Scientist: The target is a carrier domain-containing protein from Corynebacterium: MANDLTAQLQAHFSSGPAEESTSSAGDTYGELCQLIESVTGVNADDIERDKALADVDLRSLTMIELTVKAEEKFKVRLDEETVLGFSTVGDFVQYVEDHQ

The starting minibinder is: QEDVLERLKRYGKFFNILLKEDDQEFLDDYFEPKFKKLLKKVKKAKKDEAELEKILKEFKEILRTFRRIMKEFLKKKKKQ

A model of the two together, with the target as the first chain:
């Protein structure tokens, strides 16, 4: 039987090291939205999973900048054929989660 | 493990595909000369990890500079 104290410490310990991160920075979606903001200037809070990549100002240059940053941050491989196949922010997030 | 030369070739191909239809002259005059220099540096660096990391930083700076230039170009095109 798992100890109540041990479970509490594991939960608190998981959130404790995230003092530099906000509550949204602990997931792939939140991290990707921050990357999109850094590349495009679009507010991360205004980004939604169903939003088309073009609607968050991801175009030629910003798309490749995002790809380079995402490969480094998430340690995934993002081929041009793969990235050009994404329609929405959610498609990008799903691929990253599936290939981590 | 994908080496840096193959990664840069992939990024160059991606960049070329995305800009080919809109700005071939800018690609040929600005991006390709700088990119070809980076590829030569990668070949000379061989397996020197510190040098390869510097080359990747140079590529990111080229993209950052190019984004600023294209952002101004797109503003001008949109206004007209």
């Amino acid at each position: 039987m798992a100890n109540d104290l041990t479970a509490q410490l594991q939960a608190h310990f998981s959130s404790g090291p995230a003092e530099e991160s906000t509550s949204s920075a602990g997931d792939t979606y939140g991290e990707l939205c921050q990357l999109i903001e850094s590349v495009t200037g679009v507010n991360a809070d205004d980004i939604e999973r169903d939003k088309a990549l073009a609607d968050v100002d991801l175009r030629s240059l910003t798309m490749i900048e995002l790809t380079v940053k995402a490969e480094e941050k998430f340690k995934v491989r993002l081929d041009e054929e793969t990235v050009l196949g994404f329609s929405t922010v959610g498609d990008f997030v799903q691929y990253v989660e599936d290939h981590q | 493990q994908e080496d840096v030369l193959e990664r840069l070739k992939r990024y160059g191909k991606f960049f070329n595909i995305l800009l080919k239809e809109d700005d071939q002259e800018f690609l040929d005059d600005y991006f390709e000369p700088k990119f070809k220099k980076l590829l030569k540096k990668v070949k000379k660096a061989k397996k020197d990890e510190a040098e390869l990391e510097k080359i990747l930083k140079e590529f990111k700076e080229i993209l950052r500079t190019f984004r600023r230039i294209m952002k101004e170009f797109l503003k001008k095109k949109k206004k007209q």

Colleague: All structures and binding outcomes here are computed predictions, not measurements.

Scientist: Is R10Q/R64K good or bad for binding?

Colleague: Bad, by prediction. In the starting design, binder Arg10 on helix 1 forms salt bridges with target Glu71 and Asp79, while Arg64 on helix 3 only grazes target Glu65. The variant has no reliable pose. Losing Arg10's charge is a plausible cause, though neither swap is tested alone.

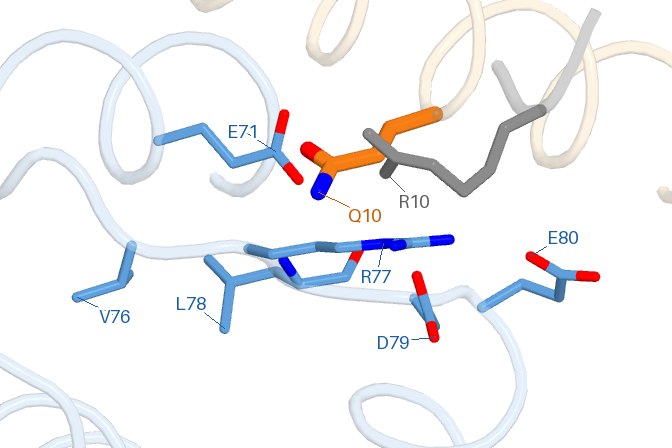
R10Q on the earlier pose near target Glu71 and Asp79, with the old side chain gray, the new orange and target residues blue. Dashes in these pictures mark polar contacts in a single prediction; the text goes by what most predictions agree on, which may be fewer bonds.

Scientist: What does K78A do to binding strength?

Colleague: Predicted strength is about the same. Neither lysine nor alanine at this end of helix 3 keeps a steady target contact. The starting design remains the parent, the best so far, on which each variant is built.

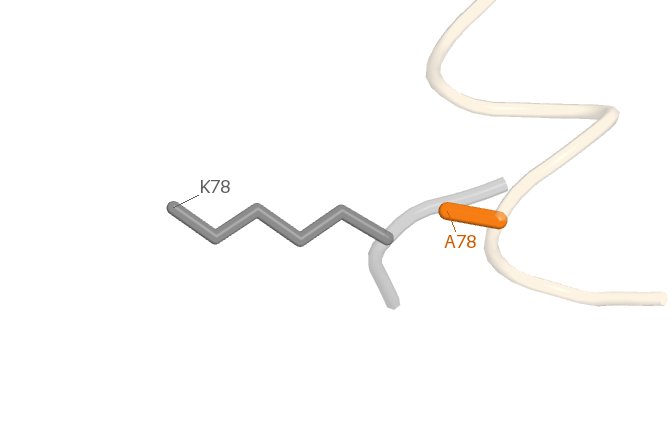
K78A, with no target residue close enough to draw.

Scientist: Does binding rise after L18E/L63S?

Colleague: No, it is predicted to fall. Binder Leu18 on helix 1 and Leu63 on helix 3 both rest against target Ile64. Polar replacements probably cover that greasy side chain poorly, and no dependable pose emerges.

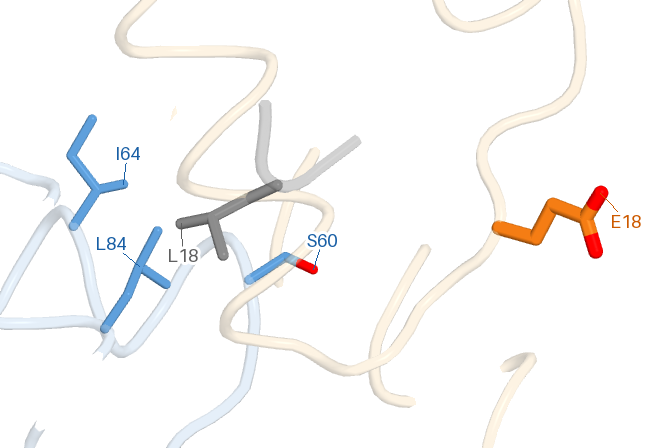
L18E on the parent's pose, near target Ser60, Ile64 and Leu84.

Scientist: Is R10E/F66W good or bad?

Colleague: Bad, the prediction says, with the pose uncertain. Binder Glu10 could repel the target acids that arginine pairs with. Binder Trp66 also adds bulk where phenylalanine meets target Leu61, so either might be responsible.

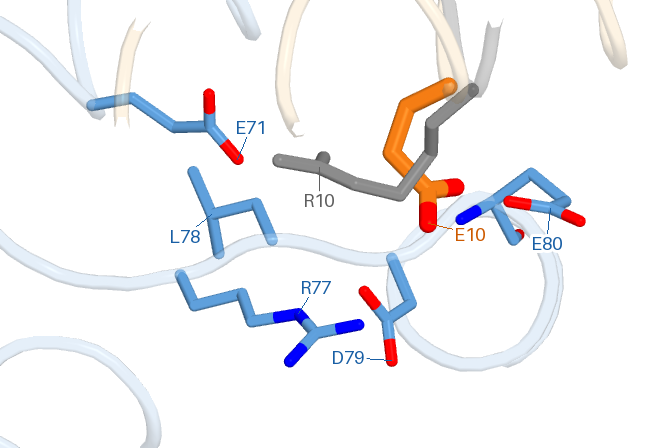
R10E on the parent's pose, near target Glu71 and Asp79.

Scientist: How does F14E/L63I affect binding?

Colleague: Predicted binding weakens, and no clear pose remains. Binder Phe14 lies against target Thr67, Glu80, Val83 and Leu84, an unlikely home for a negative charge. Binder Ile63 also changes the shape presented to target Ile64.

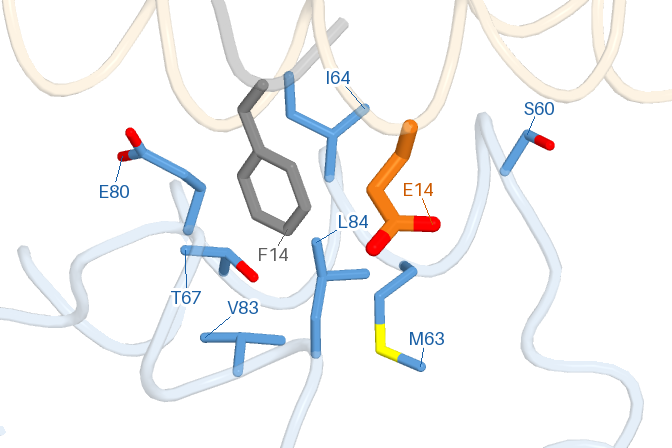
F14E on the parent's pose, near target Thr67, Glu80, Val83 and Leu84.

Scientist: Does L18D raise binding?

Colleague: No, computed binding falls, and the binder cannot be placed with confidence. This isolates binder position 18: short, charged aspartate presumably cannot replace leucine's packing on target Ser60 and Ile64.

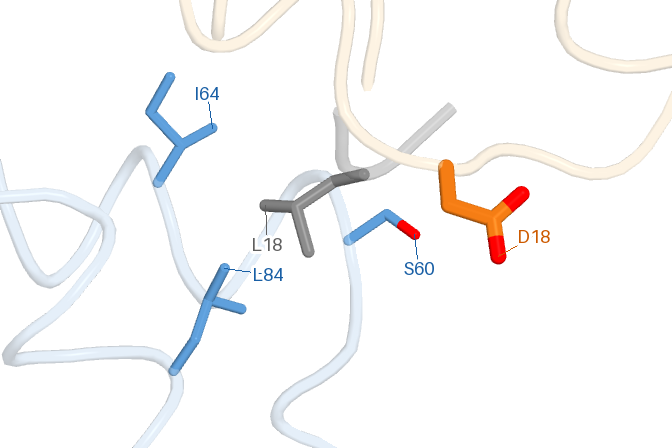
L18D on the parent's pose, near target Ser60 and Ile64.

Scientist: Good or bad for binding: Q24L/M70E?

Colleague: Good, as modelled, and this becomes the parent. Binder Met70 on helix 3 has no steady contact, whereas Glu70 hydrogen-bonds to target Ser60 and packs against Leu61. Binder position 24 on helix 2 makes no lasting contact either way. That points to Glu70, although the swaps are not separated.

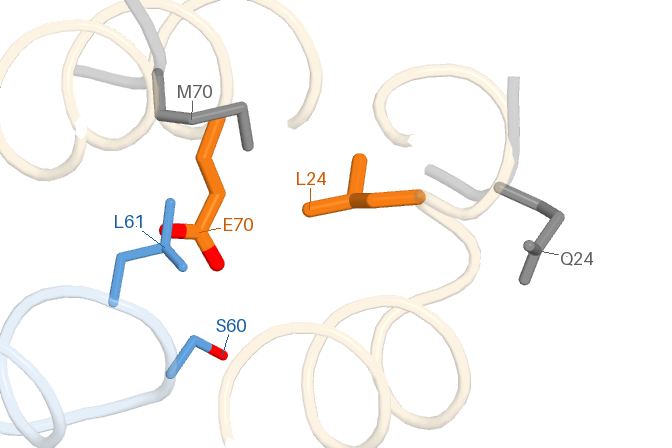
M70E and Q24L, with target Ser60 and Leu61.

Scientist: What is the impact of R10L/E70R?

Colleague: Predicted strength drops sharply, leaving no trustworthy pose. Binder Leu10 cannot pair with target Glu71 and Asp79, and Arg70 puts a long, positive side chain where glutamate bonds to target Ser60. Both ends of the interface may suffer.

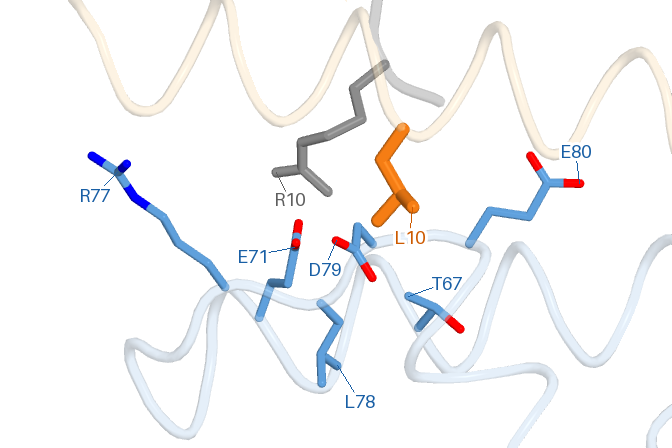
R10L near target Glu71, Arg77 and Asp79.

Scientist: Does binding go up with K13H/F59Y?

Colleague: No, it is expected to fall, and the pose is unreliable. Binder Lys13 forms a salt bridge with target Glu80, which mostly neutral histidine would struggle to keep. Binder Tyr59 adds a hydroxyl to a ring that touches nonpolar target Val68. Either could hurt.

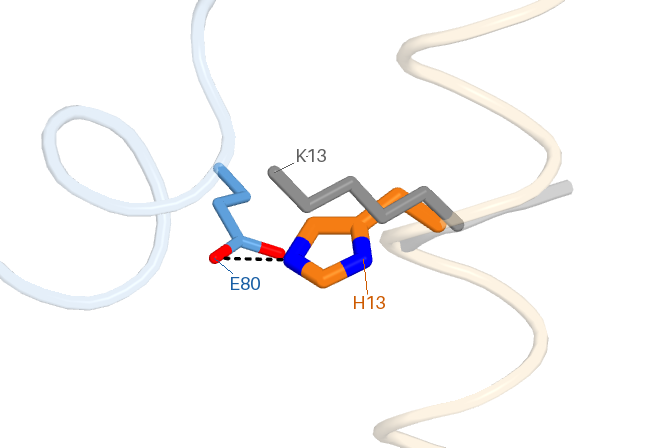
K13H beside target Glu80.

Scientist: Is L63M good or bad?

Colleague: Bad, in the prediction. Binder Leu63 packs on target Ile64 and Glu65, but methionine keeps only Ile64, and binder Lys60 loses its packing on target Val68. Leucine's shape seems to matter beyond its greasiness.

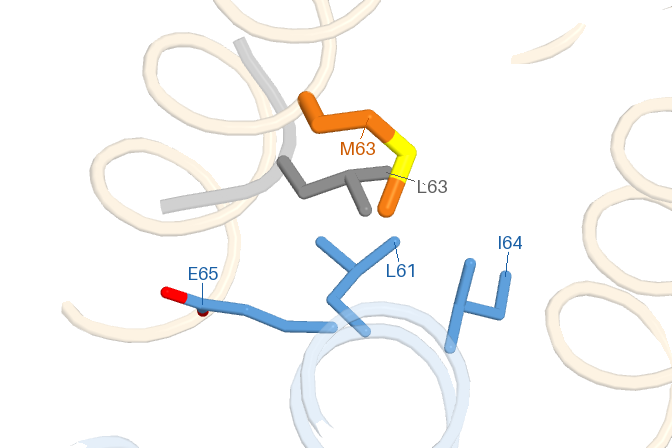
L63M near target Leu61, Ile64 and Glu65.

Scientist: What does D22N do to binding?

Colleague: Predicted strength increases greatly, making this the parent. At the end of helix 1, binder Asp22 hydrogen-bonds to target Ser60, while Asn22 packs against it. Binder Arg7 gains a salt bridge to target Glu72, and binder Tyr11 and Leu18 gain packing on target Ile64 and Leu61 respectively, though binder Phe15 loses Ile64. Removing the charge may let the helix settle better, but the local contact hardly explains so large a gain.

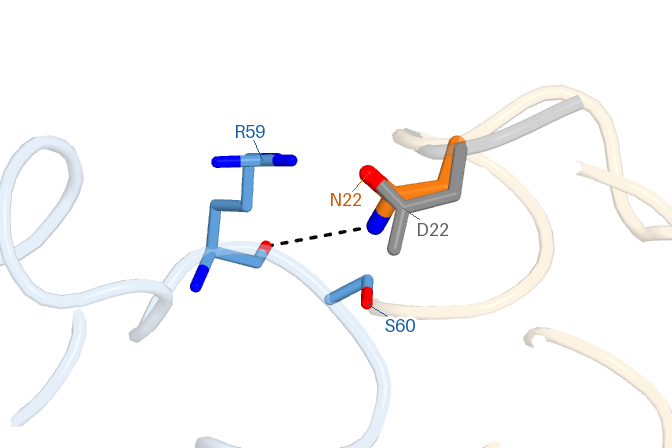
D22N near target Arg59 and Ser60.

Scientist: Does binding rise after F15I/E70Q?

Colleague: No, it stays about flat in the prediction, so the parent stands. Binder position 15 trades target Leu61 for Ile64. Binder Gln70 loses the hydrogen bond to target Ser60 and only brushes it, while binder Phe66 regains target Leu61. These changes may offset one another.

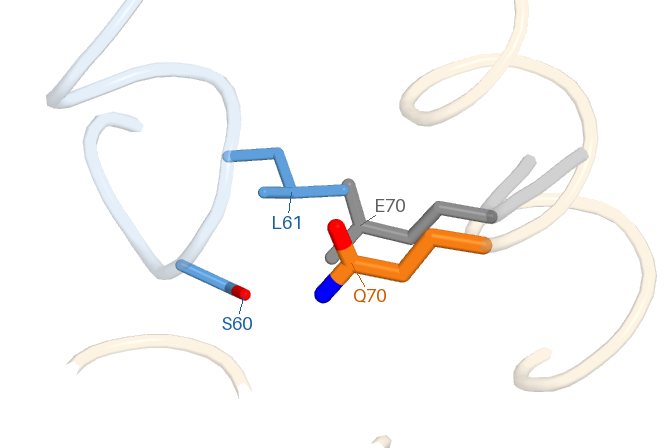
E70Q near target Ser60 and Leu61.

Scientist: Is E2W/E49Y good or bad?

Colleague: Very bad, as computed. Binder Glu2, in the opening loop, just skims target Arg77, while Trp2 packs on target Lys75 and Val76. Binder position 49 on helix 3 has no steady contact either way. Binder Arg10 and Tyr11 lose packing on target Arg77 and Ile64 respectively, but the contacts do not really account for the size of the drop.

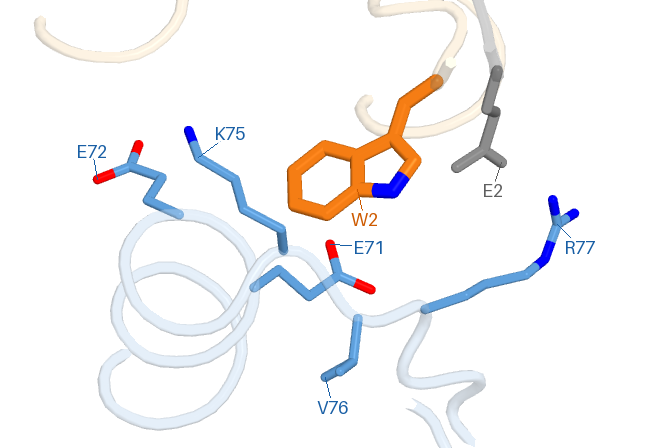
E2W near target Lys75, Val76 and Arg77.

Scientist: How does F14L/R67Q change binding strength?

Colleague: It is predicted to increase, and both swaps are kept. Binder Leu14 retains target Ile64, Glu80 and Leu84 but gives up Thr67 and Val83. On helix 3, binder Arg67 packs on target Thr62 and Glu65, while Gln67 touches Leu61 and Thr62 and hydrogen-bonds to Glu65. Smaller side chains may fit better, though neither swap can take the credit alone.

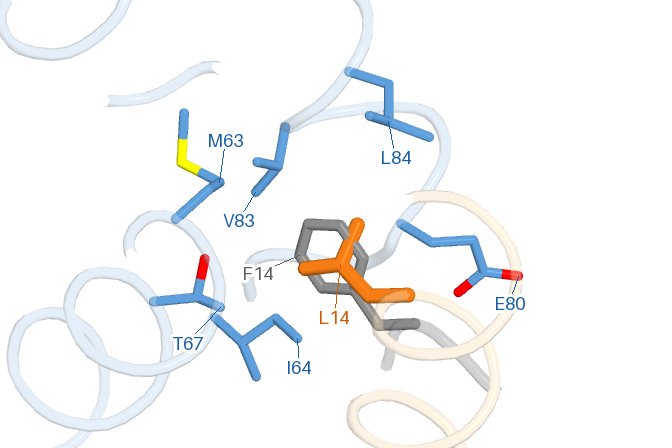
F14L near target Ile64, Glu80 and Leu84.

Scientist: Does K60L raise binding?

Colleague: Yes, predicted binding rises, and this becomes the parent. Binder Leu60 on helix 3 keeps lysine's packing on target Val68 but loses its salt bridge with Glu72. Binder Tyr11 regains target Ile64, and binder Leu18 reaches target Leu84. A nonpolar partner for valine seems worth more than that charge pair.

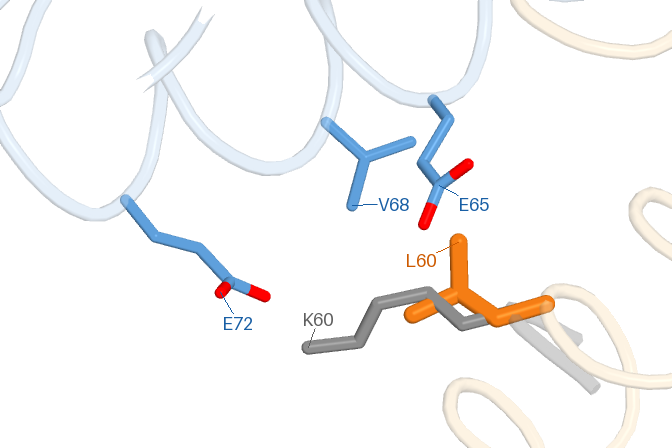
K60L near target Val68 and Glu72.

Scientist: Good or bad: L18M?

Colleague: Neither, by prediction, so leucine stays. Binder Leu18 touches target Ser60, Leu61, Ile64 and Leu84, while methionine shifts to Arg59, Ser60 and Met63. A flexible nonpolar chain apparently finds comparable packing.

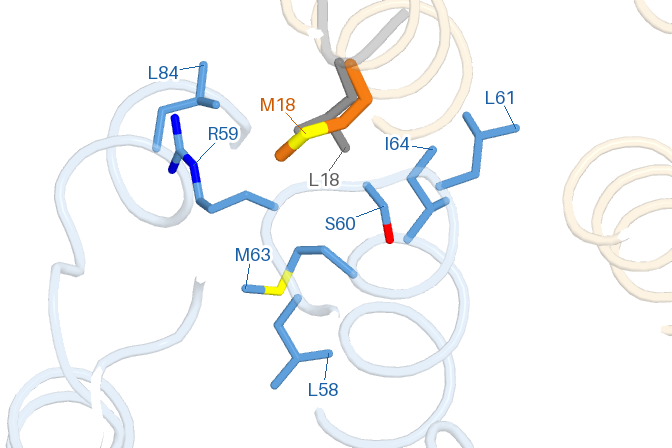
L18M near target Arg59, Ser60, Met63 and Ile64.

Scientist: What is the effect of L18Y/E70A?

Colleague: Modelled strength decreases. Binder Tyr18 keeps target Ser60 and Leu61 but loses Ile64 and Leu84. Binder Ala70 has no steady contact, forfeiting glutamate's hydrogen bond to the backbone of target Leu61. Binder Glu21 and Asn22 also lose their bonds to target Arg59. Either swap could be loosening this end.

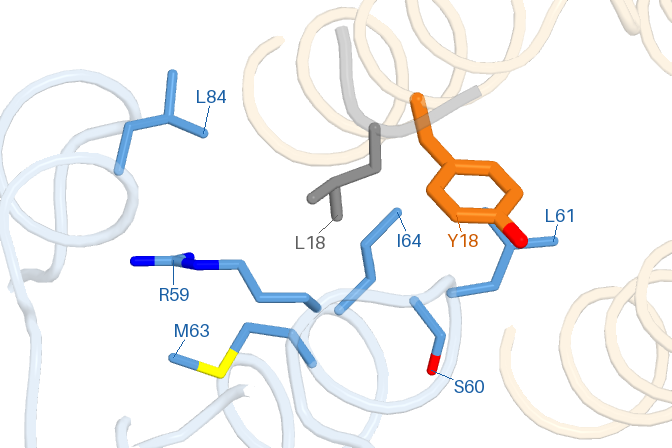
L18Y near target Ser60, Leu61, Ile64 and Leu84.

Scientist: Does binding rise after Y11T?

Colleague: No, it is predicted to fall steeply, with no convincing pose. Binder Tyr11 on helix 1 spans target Ile64, Val68 and Glu71 and hydrogen-bonds to Glu71. Threonine is probably too short for either job.

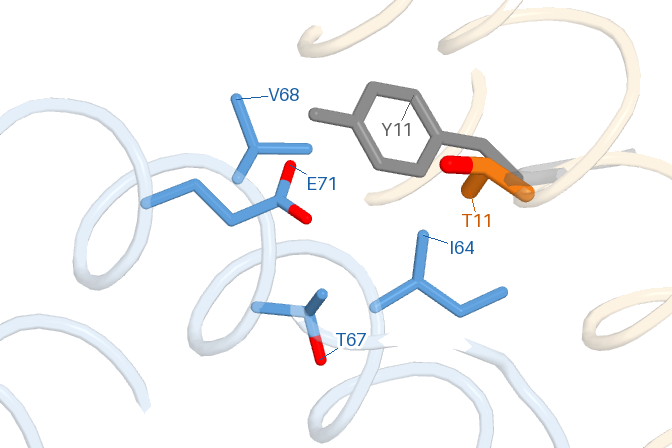
Y11T on the parent's pose, near target Ile64, Val68 and Glu71.

Scientist: Which design is best overall?

Colleague: The one carrying F14L/D22N/Q24L/K60L/R67Q/M70E. Its predicted binding is far better than the starting design's, and its interface is modelled with confidence.

Its sequence is: QEDVLERLKRYGKLFNILLKENDLEFLDDYFEPKFKKLLKKVKKAKKDEAELEKILKEFLEILRTFQRIEKEFLKKKKKQ

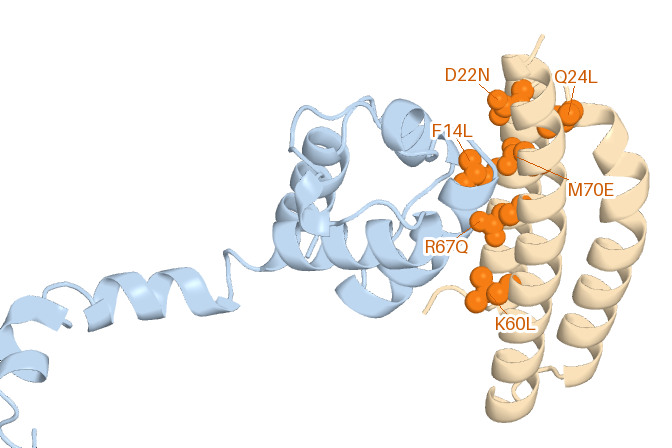
The final complex, with the target pale blue, the binder pale orange and side chains that differ from the start as orange spheres.

Scientist: What does this target want from a binder?

Colleague: The predictions favor nonpolar cover for target Leu61, Ile64, Val68 and Leu84, supplied by binder helices 1 and 3. That means tyrosine at binder position 11, leucine at 14, 60 and 63, phenylalanine at 15, and leucine or methionine at 18.

Around that patch, they favor binder Arg7, Arg10 and Lys13 facing target Glu71, Glu72 and Glu80. Along target Arg59 to Glu65, they favor neutral Asn22 and hydrogen-bonding Gln67 and Glu70 on the binder, although the evidence for the last two comes only from paired swaps.

On the binder, the clearest things to avoid are a small residue at 11, aspartate at 18 or 22, and methionine at 63. Paired swaps also caution against removing the positive charge at 10 or 13, putting an acid at 14, or combining bulky aromatics at 2 and 49.